The target is an mRNA interferase from Curtobacterium sp. Leaf261.

Target sequence: MVIRRGDVHWARLTQTDGLVKRRPVLVVQADRFNRSRIGSVLVVPLTSNTAAGEYPGNVFVPSSVSGLARDSVVTTPEVRSLQRHEVDERIAELPLSLVRDVDRGLRLVLGL

Starting nanobody, numbered sequentially along the chain: EVQLVESGGGLVQAGGSLRLSCVASGIASLSLIMAWYRQPPGNERDWVATIYREHTFYADSVKGRFTVSRDNAKNTLYLQMNSLEPEDTATYYCWDYKRKIWGQGTLVTVSS

The predicted pose of the binder on its target:
């Protein structure tokens, strides 16, 4: 399976209560690492709580763009490191304009 | 106490244009994510357009003909509708994603 920065995938995420849930994630790991032998992938989960789109650094993604059933928000502070085998099928490729917003959001929340 | 009030609907011939307005009251500023929906007679409410910051997104059926915009100083969301077709006949609603409120609706009737 090919993993590229800016793609939305299903993934298996461990939640706060310890349960594993299938969630959509945006790949934010640079492609030079995605093409390497590294066993991990940096991702940001998407939430259907669209009010989160009002928070600084977060990015609203309508369902027509994400291919998901509902509108979503990329929650940039919630960067996660997953194993490659926890990343499942690709859903969509985000438009570059939204990827640029995610880039700005990551710089903001990471203090870069 | 927050209210959305749509206006600008009416009867128009096919090929004509209308500009709808949605004025928000009881708030200091529009939400970052605002949308237009429409409900054709006897049908369910369909998504038309979303504005998120400077990004705009459109249903395929209206792309190229409709333009969503806003004036934050007036707390007003707009929908410019050009090249209207009888299939555009519907009650048009604005939607606030943050507050999860609908407007009262404004009727647009497009005659052949």
């Amino acid at each position: 399976m090919v993993i590229r920065r800016g793609d939305v995938h299903w993934a298996r995420l461990t939640q706060t209560d310890g349960l594993v849930k299938r969630r959509p994630v945006l790949v934010v790991q640079a492609d030079r690492f995605n093409r390497s032998r590294i066993g991990s992938v940096l991702v940001v989960p998407l939430t259907s709580n669209t009010a989160a789109g009002e928070y600084p650094g977060n990015v609203f993604v309508p369902s027509s763009v994400s291919g998901l059933a509902r509108d979503s928000v990329v929650t940039t502070p919630e960067v996660r490191s997953l194993q490659r085998h926890e990343v499942d099928e690709r859903i969509a490729e985000l438009p570059l304009s939204l990827v640029r917003d995610v880039d700005r959001g990551l710089r903001l929340v990471l203090g870069l | 106490e927050v209210q959305l009030v749509e206006s600008g609907g009416g009867l128009v011939q096919a090929g004509g244009s209308l500009r709808l307005s949605c004025v928000a009251s009881g708030i200091a500023s529009l939400s970052l994510i605002m949308a237009w929906y429409r409900q054709p007679p006897g049908n369910e409410r369909d998504w038309v357009a979303t504005i998120y910051r400077e990004h705009t997104f459109y249903a395929d059926s209206v792309k190229g003909r409709f333009t969503v915009s806003r004036d934050n100083a007036k707390n007003t969301l707009y929908l410019q509708m050009n090249s209207l077709e009888p299939e555009d006949t519907a009650t048009y609603y604005c939607w606030d994603y943050k507050r999860k409120i609908w407007g009262q609706g404004t009727l647009v009737t497009v005659s052949s």

Nothing was measured in the lab: every structure and every effect described here is a computed prediction.

## Step 1: positions 52 and 57

Tyr52→Val/Phe57→Ile is predicted to bind far worse than the starting design, which remains the incumbent. Both residues sit in CDR2. Tyr52 lies against the target's Val59 and Phe60 and hydrogen-bonds to the backbone of Asn58 and Phe60, while Phe57 covers the target's Pro62, Val65 and Leu98. The variant cannot be placed reliably, perhaps because short, branched side chains cannot span this hydrophobic surface.

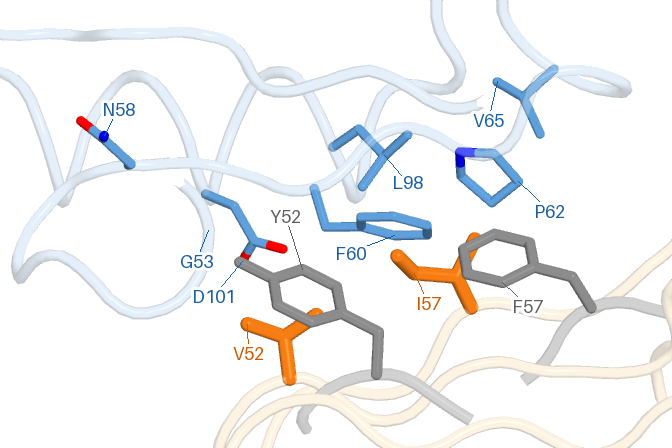
Tyr52→Val/Phe57→Ile near the target's Asn58, Phe60, Pro62, Val65 and Leu98, with old side chains gray, new ones orange and target residues blue. Each close-up shows one of several predicted models, with close polar atoms joined by dashes; the text counts only contacts that most of the models share.

## Step 2: positions 32 and 57

Leu32→Lys/Phe57→Tyr is predicted to diminish binding and is set aside. In CDR1, Lys32 touches the target's Glu54 and keeps the backbone hydrogen bond to it, as leucine does, but forms no salt bridge. Tyr57 holds the target's Pro62 and Val65 but loses Leu98, and the binder's Arg53 comes close to the like-charged target Arg104. Either replacement could be responsible.

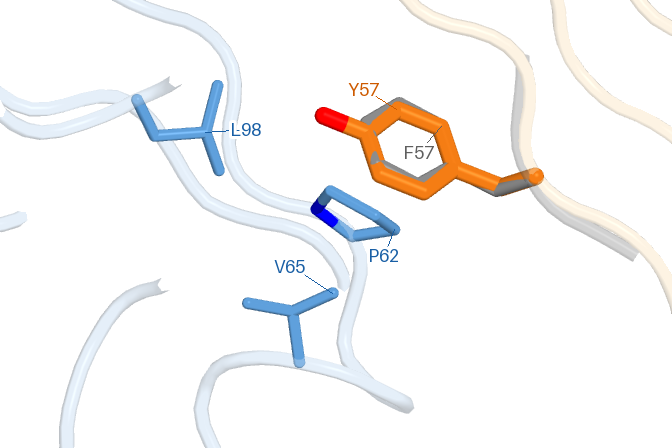
Phe57→Tyr beside the target's Pro62, Val65 and Leu98.

## Step 3: positions 31 and 97

Ser31→Asp/Tyr97→Asp is predicted to be strongly deleterious, so the incumbent stands. Ser31, in CDR1, only grazes the target's Glu54. Tyr97, in CDR3, rests on the target's Thr50, Phe60 and Asp71 and hydrogen-bonds to Asp71. No dependable pose emerges, but the replacements remove a ring and would put acids beside two target acids, which probably repel them.

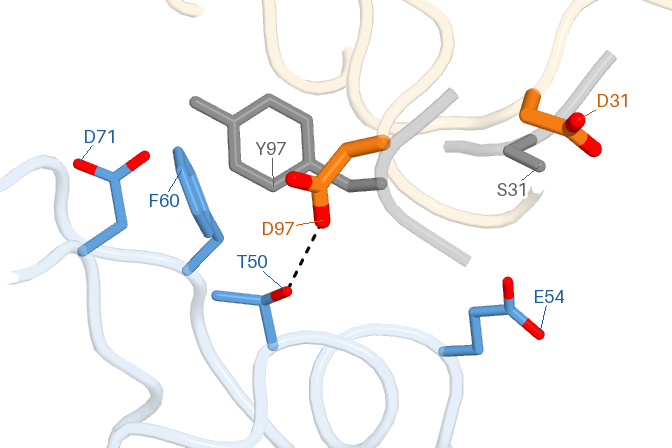
Ser31→Asp/Tyr97→Asp with the target's Thr50, Glu54, Phe60 and Asp71.

## Step 4: positions 32, 52 and 57

Leu32→Asn/Tyr52→Trp/Phe57→Tyr is predicted to boost binding and becomes the incumbent. Asn32 keeps the contacts with the target's Glu54 and adds a hydrogen bond to the backbone of target Gly53. Trp52 gives up tyrosine's backbone hydrogen bonds, but its broader ring reaches the target's Asp101 as well as Val59 and Phe60. Tyr57 trades the target's Leu98 for Phe60.

Nearby, the binder's Arg53 gains a salt bridge to target Asp101, though it also sits near target Arg104. The binder's Trp47 leaves target Ser64, and its His55 stops packing on Asp101. With three replacements at once, none can claim the gain alone.

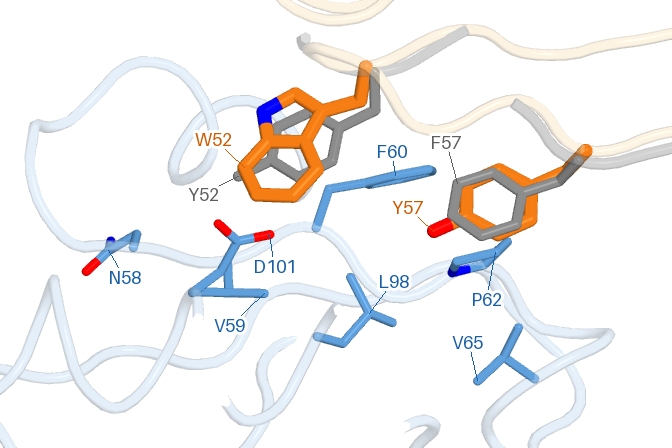
Tyr52→Trp/Phe57→Tyr against the target's Val59, Phe60, Pro62, Val65, Leu98 and Asp101.

## Step 5: position 97

Tyr97→His is predicted to destabilize the complex severely and is dropped. Histidine touches and hydrogen-bonds to the target's Thr50 but loses Phe60 and Asp71. The binder's Ile33 and Trp52 pick up hydrogen bonds, while its Asn32 loses the bond to target Gly53 and its Arg53 loses the salt bridge. A smaller ring seems unable to do tyrosine's job, and the disturbance spreads to the other loops.

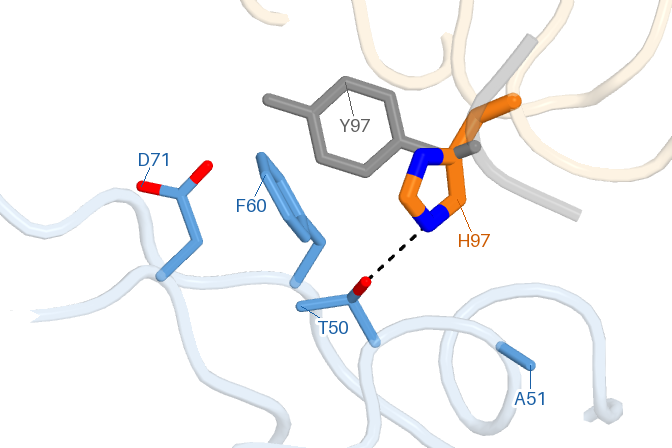
Tyr97→His among the target's Thr50, Ala51, Phe60 and Asp71.

## Step 6: position 57

With Tyr57→Ala, the nanobody is predicted to bind much worse, and the tyrosine stays. Its ring covers the target's Phe60, Pro62 and Val65, and without it there is no trustworthy pose. Since nothing else changes, this is good evidence that the position needs bulk, presumably to bury that nonpolar patch.

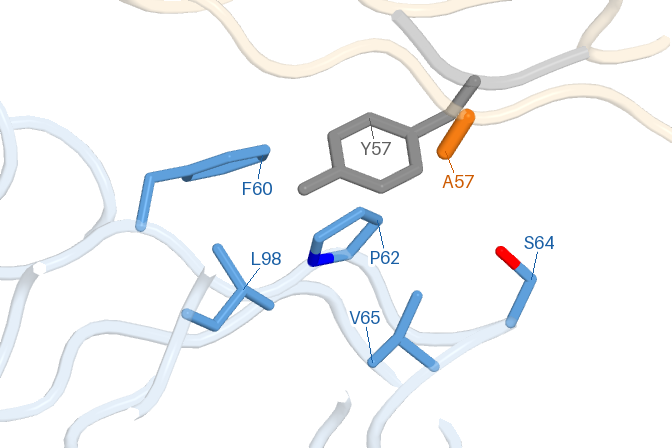
Tyr57→Ala facing the target's Phe60, Pro62 and Val65.

## Step 7: positions 53, 57 and 97

Arg53→Gly/Tyr57→Val/Tyr97→Lys is predicted to diminish binding sharply and is not kept. It removes the CDR2 salt bridge to the target's Asp101 along with two rings that touch target Phe60. The variant's placement is too uncertain to read contacts from, and the loss cannot be divided among the three.

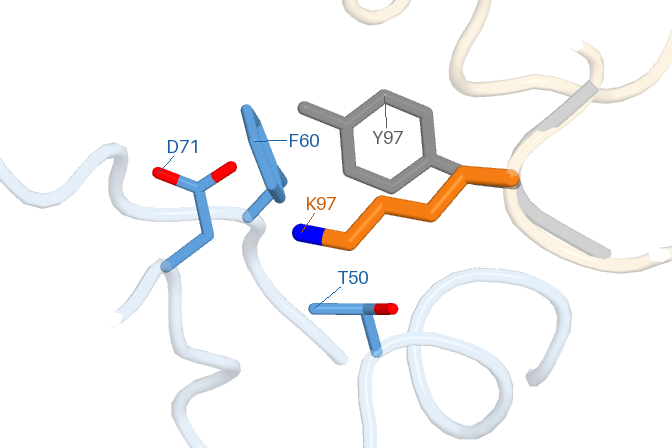
Tyr97→Lys, with the variant laid onto the earlier design's pose, near the target's Thr50, Phe60 and Asp71.

## Step 8: positions 32 and 97

Asn32→Thr/Tyr97→Asn is predicted to be deleterious, leaving the incumbent unchanged. Thr32 adds a side-chain hydrogen bond to the target's Glu54 but loses the one to the Gly53 backbone. Asn97, like histidine, bonds to the target's Thr50 and misses Phe60 and Asp71. The new polar contacts apparently do not repay what is lost.

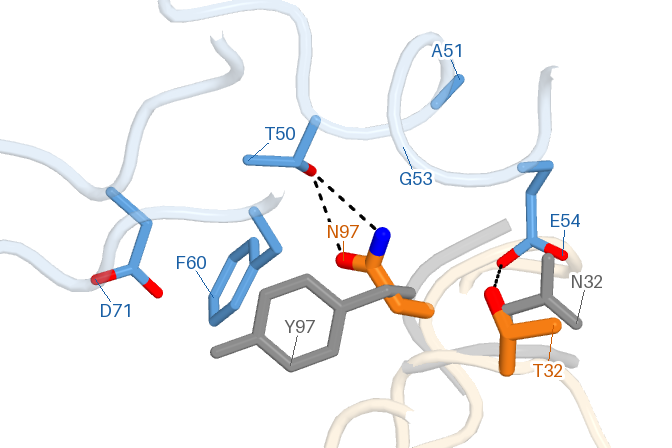
Asn32→Thr/Tyr97→Asn with the target's Thr50, Gly53, Glu54, Phe60 and Asp71.

## Step 9: position 53

Arg53→Lys is predicted to stabilize the complex and is carried forward. Lysine preserves the salt bridge to the target's Asp101 and no longer sits close to Arg104 on the same helix. The likely explanation is that its more compact charged group keeps the attraction with less of the repulsion.

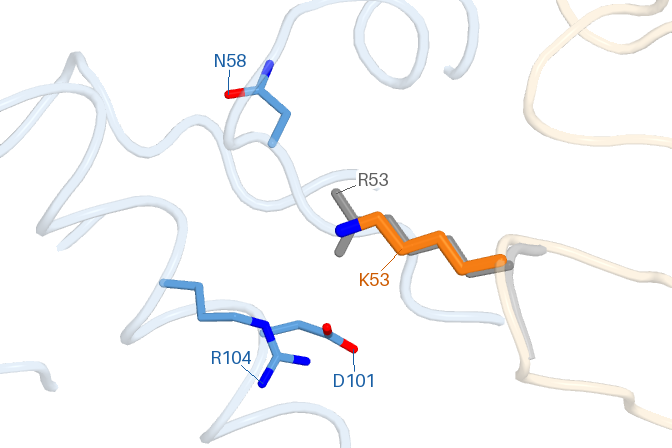
Arg53→Lys near the target's Asn58, Asp101 and Arg104.

## Step 10: positions 31 and 100

Ser31→Gly/Lys100→Ser is predicted to be beneficial, and both replacements join the incumbent. Gly31 brushes the target's Glu54 as lightly as serine does, and position 100, in CDR3, has no consistent target contact with either residue. The binder's Tyr57 even lets go of target Phe60. The contacts do not explain this gain.

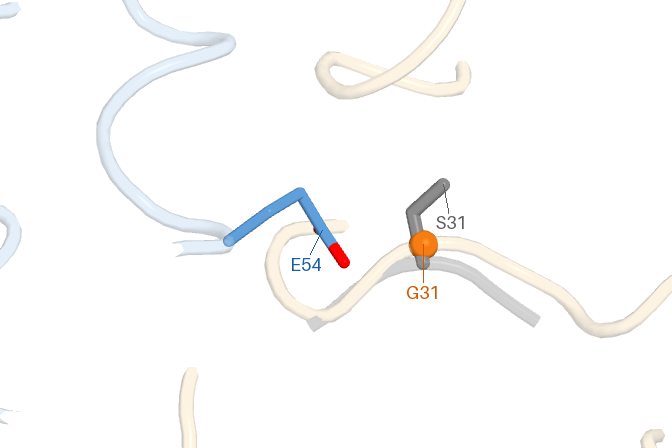
Ser31→Gly beside the target's Glu54.

## Step 11: position 32

Asn32→Phe is predicted to bind worse, so asparagine is retained. Phenylalanine still leans on the target's Glu54 and keeps the backbone hydrogen bond to it, but has no polar group to offer the backbone of target Gly53. This single replacement suggests that the bond to Gly53 is worth more here than hydrophobic bulk.

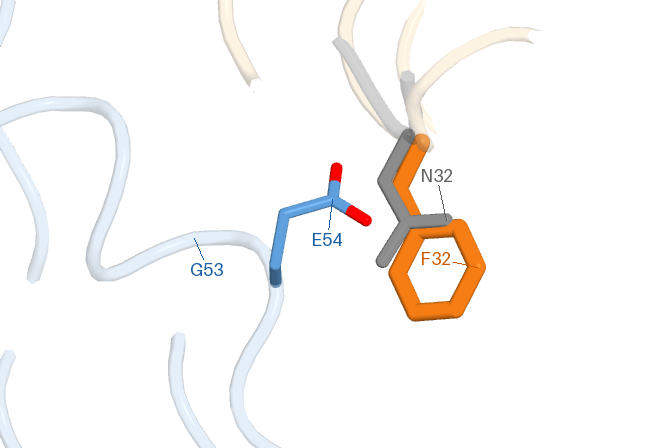
Asn32→Phe next to the target's Gly53 and Glu54.

## Step 12: positions 32 and 52

For Asn32→Ser/Trp52→Tyr, the prediction is a large drop in binding, and the incumbent holds. Ser32, like threonine, bonds to the target's Glu54 and misses Gly53. In the incumbent, Trp52 by now spans the target's Val59, Phe60, Leu98 and Asp101. Tyrosine keeps only the first two, though it regains a hydrogen bond to the Phe60 backbone. Reduced coverage and the missing Gly53 bond may both contribute.

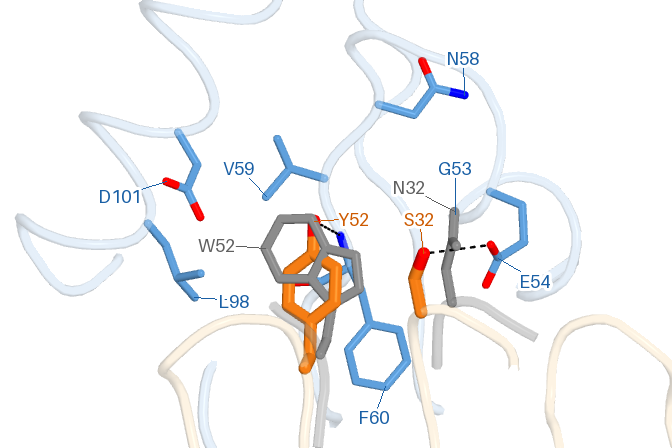
Asn32→Ser/Trp52→Tyr with the target's Gly53, Glu54, Val59, Phe60, Leu98 and Asp101.

## Step 13: position 97

On its own, Tyr97→Lys is predicted to be highly deleterious and is rejected. Lysine touches the target's Thr50 and forms a salt bridge with Asp71, and the binder's Asn32 gains a hydrogen bond to target Glu54. The contact with target Phe60 is gone, however, as it is with histidine and asparagine. Charge pairing seems a poor substitute for a ring against Phe60.

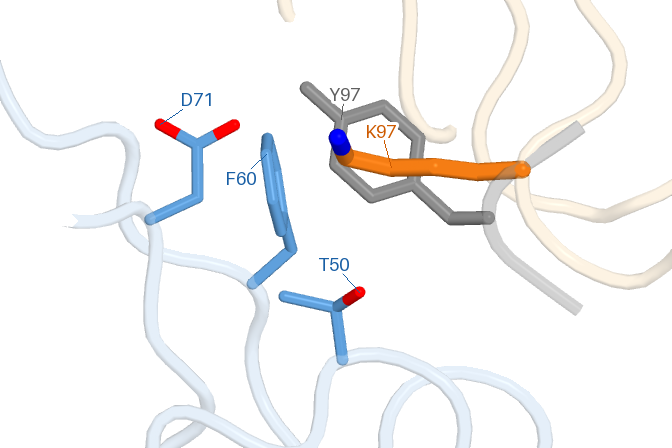
Tyr97→Lys among the target's Thr50, Phe60 and Asp71.

## Step 14: positions 32, 57 and 97

Asn32→Asp/Tyr57→Phe/Tyr97→Gln is predicted to destabilize the complex greatly and goes no further. No reliable binding mode is found. Asp32 would bring a negative charge beside the target's Glu54, and Gln97 removes the ring against target Phe60. Phe57 merely restores the starting residue and seems the least likely cause, though none is tested separately here.

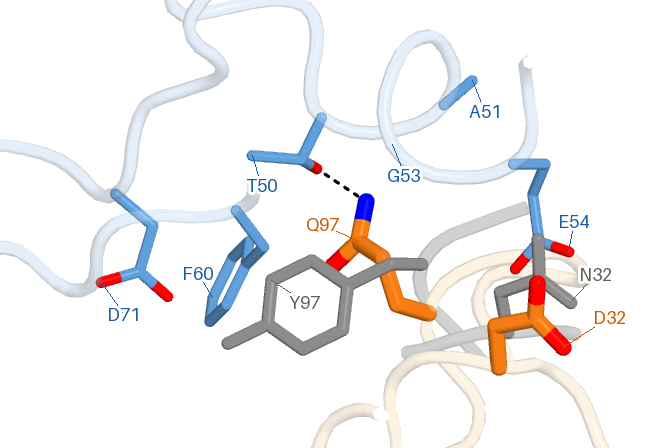
Asn32→Asp/Tyr97→Gln near the target's Thr50, Gly53, Glu54, Phe60 and Asp71.

## Step 15: positions 31 and 52

Gly31→Arg/Trp52→Ile is predicted to bind far worse and is discarded. Arginine might in principle pair with the target's Glu54, but there is no credible pose in which to check. Isoleucine probably cannot cover tryptophan's footprint on the target's Val59, Phe60, Leu98 and Asp101. That echoes valine in step 1, though both come with a second replacement.

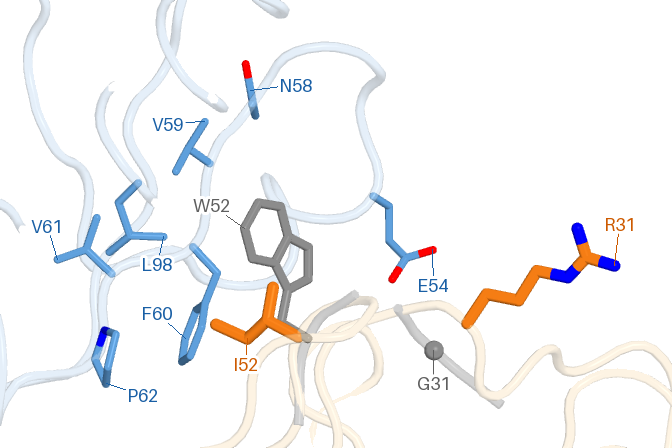
Gly31→Arg/Trp52→Ile, with the variant laid onto the earlier design's pose, near the target's Glu54, Val59, Phe60 and Leu98.

## Step 16: positions 33 and 98

Ile33→Thr/Lys98→Arg is predicted to diminish binding greatly, and the incumbent is kept. Thr33, in CDR1, still touches the target's Phe60, but with a smaller, more polar side chain. Arg98, in CDR3, adds a salt bridge to lysine's existing contact with target Glu54. Meanwhile the binder's Asn32 loses its bond to target Gly53, and its Lys53 loses the bridge to target Asp101. Those indirect losses may outweigh the new ion pair.

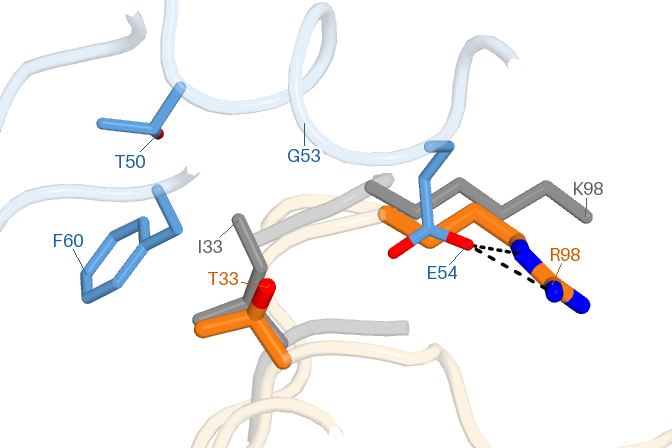
Ile33→Thr/Lys98→Arg with the target's Thr50, Gly53, Glu54 and Phe60.

## What the predictions favor

The best design is the incumbent from step 10, carrying Ser31→Gly/Leu32→Asn/Tyr52→Trp/Arg53→Lys/Phe57→Tyr/Lys100→Ser. It is predicted to bind far better than the starting nanobody, and its interface is modelled with confidence.

Final sequence: EVQLVESGGGLVQAGGSLRLSCVASGIASLGNIMAWYRQPPGNERDWVATIWKEHTYYADSVKGRFTVSRDNAKNTLYLQMNSLEPEDTATYYCWDYKRSIWGQGTLVTVSS

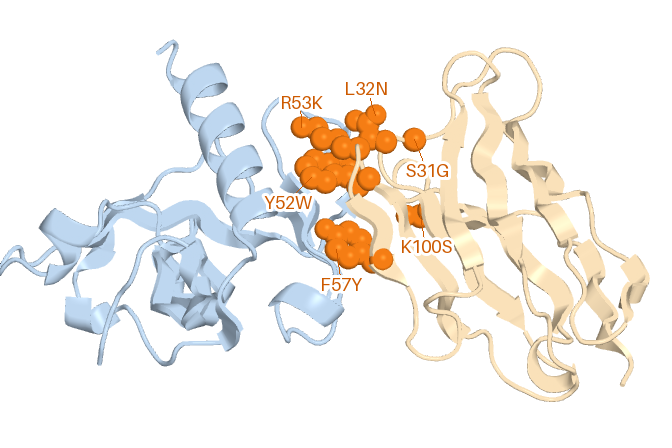
The whole final complex, with the target pale blue, the binder pale orange and the side chains that differ from the start as orange spheres.

The predictions favor a binder that surrounds the target's Phe60, here with the nanobody's Ile33, Thr50, Trp52 and Tyr97. Position 97 does best as tyrosine, which spans the target's Thr50 and Phe60 and hydrogen-bonds to Asp71. Position 57 appears to need a large ring over the target's Pro62 and Val65. At 52, tryptophan extends coverage from the target's Val59 to Leu98 and Asp101, although it is never tested alone.

Around this core, they favor well-placed polar groups: asparagine at 32 for the backbone of target Gly53, and lysine at 53 to pair with target Asp101 while staying clear of Arg104. Gly31 and Ser100 help as a pair, for reasons the contacts leave open.

They argue against shrinking the rings at 52, 57 and 97 and, more tentatively, against placing acids beside the target's Glu54 or Asp71. They also disfavor a new salt bridge or hydrogen bond that comes at the cost of packing on target Phe60 or of the existing links to target Gly53 and Asp101.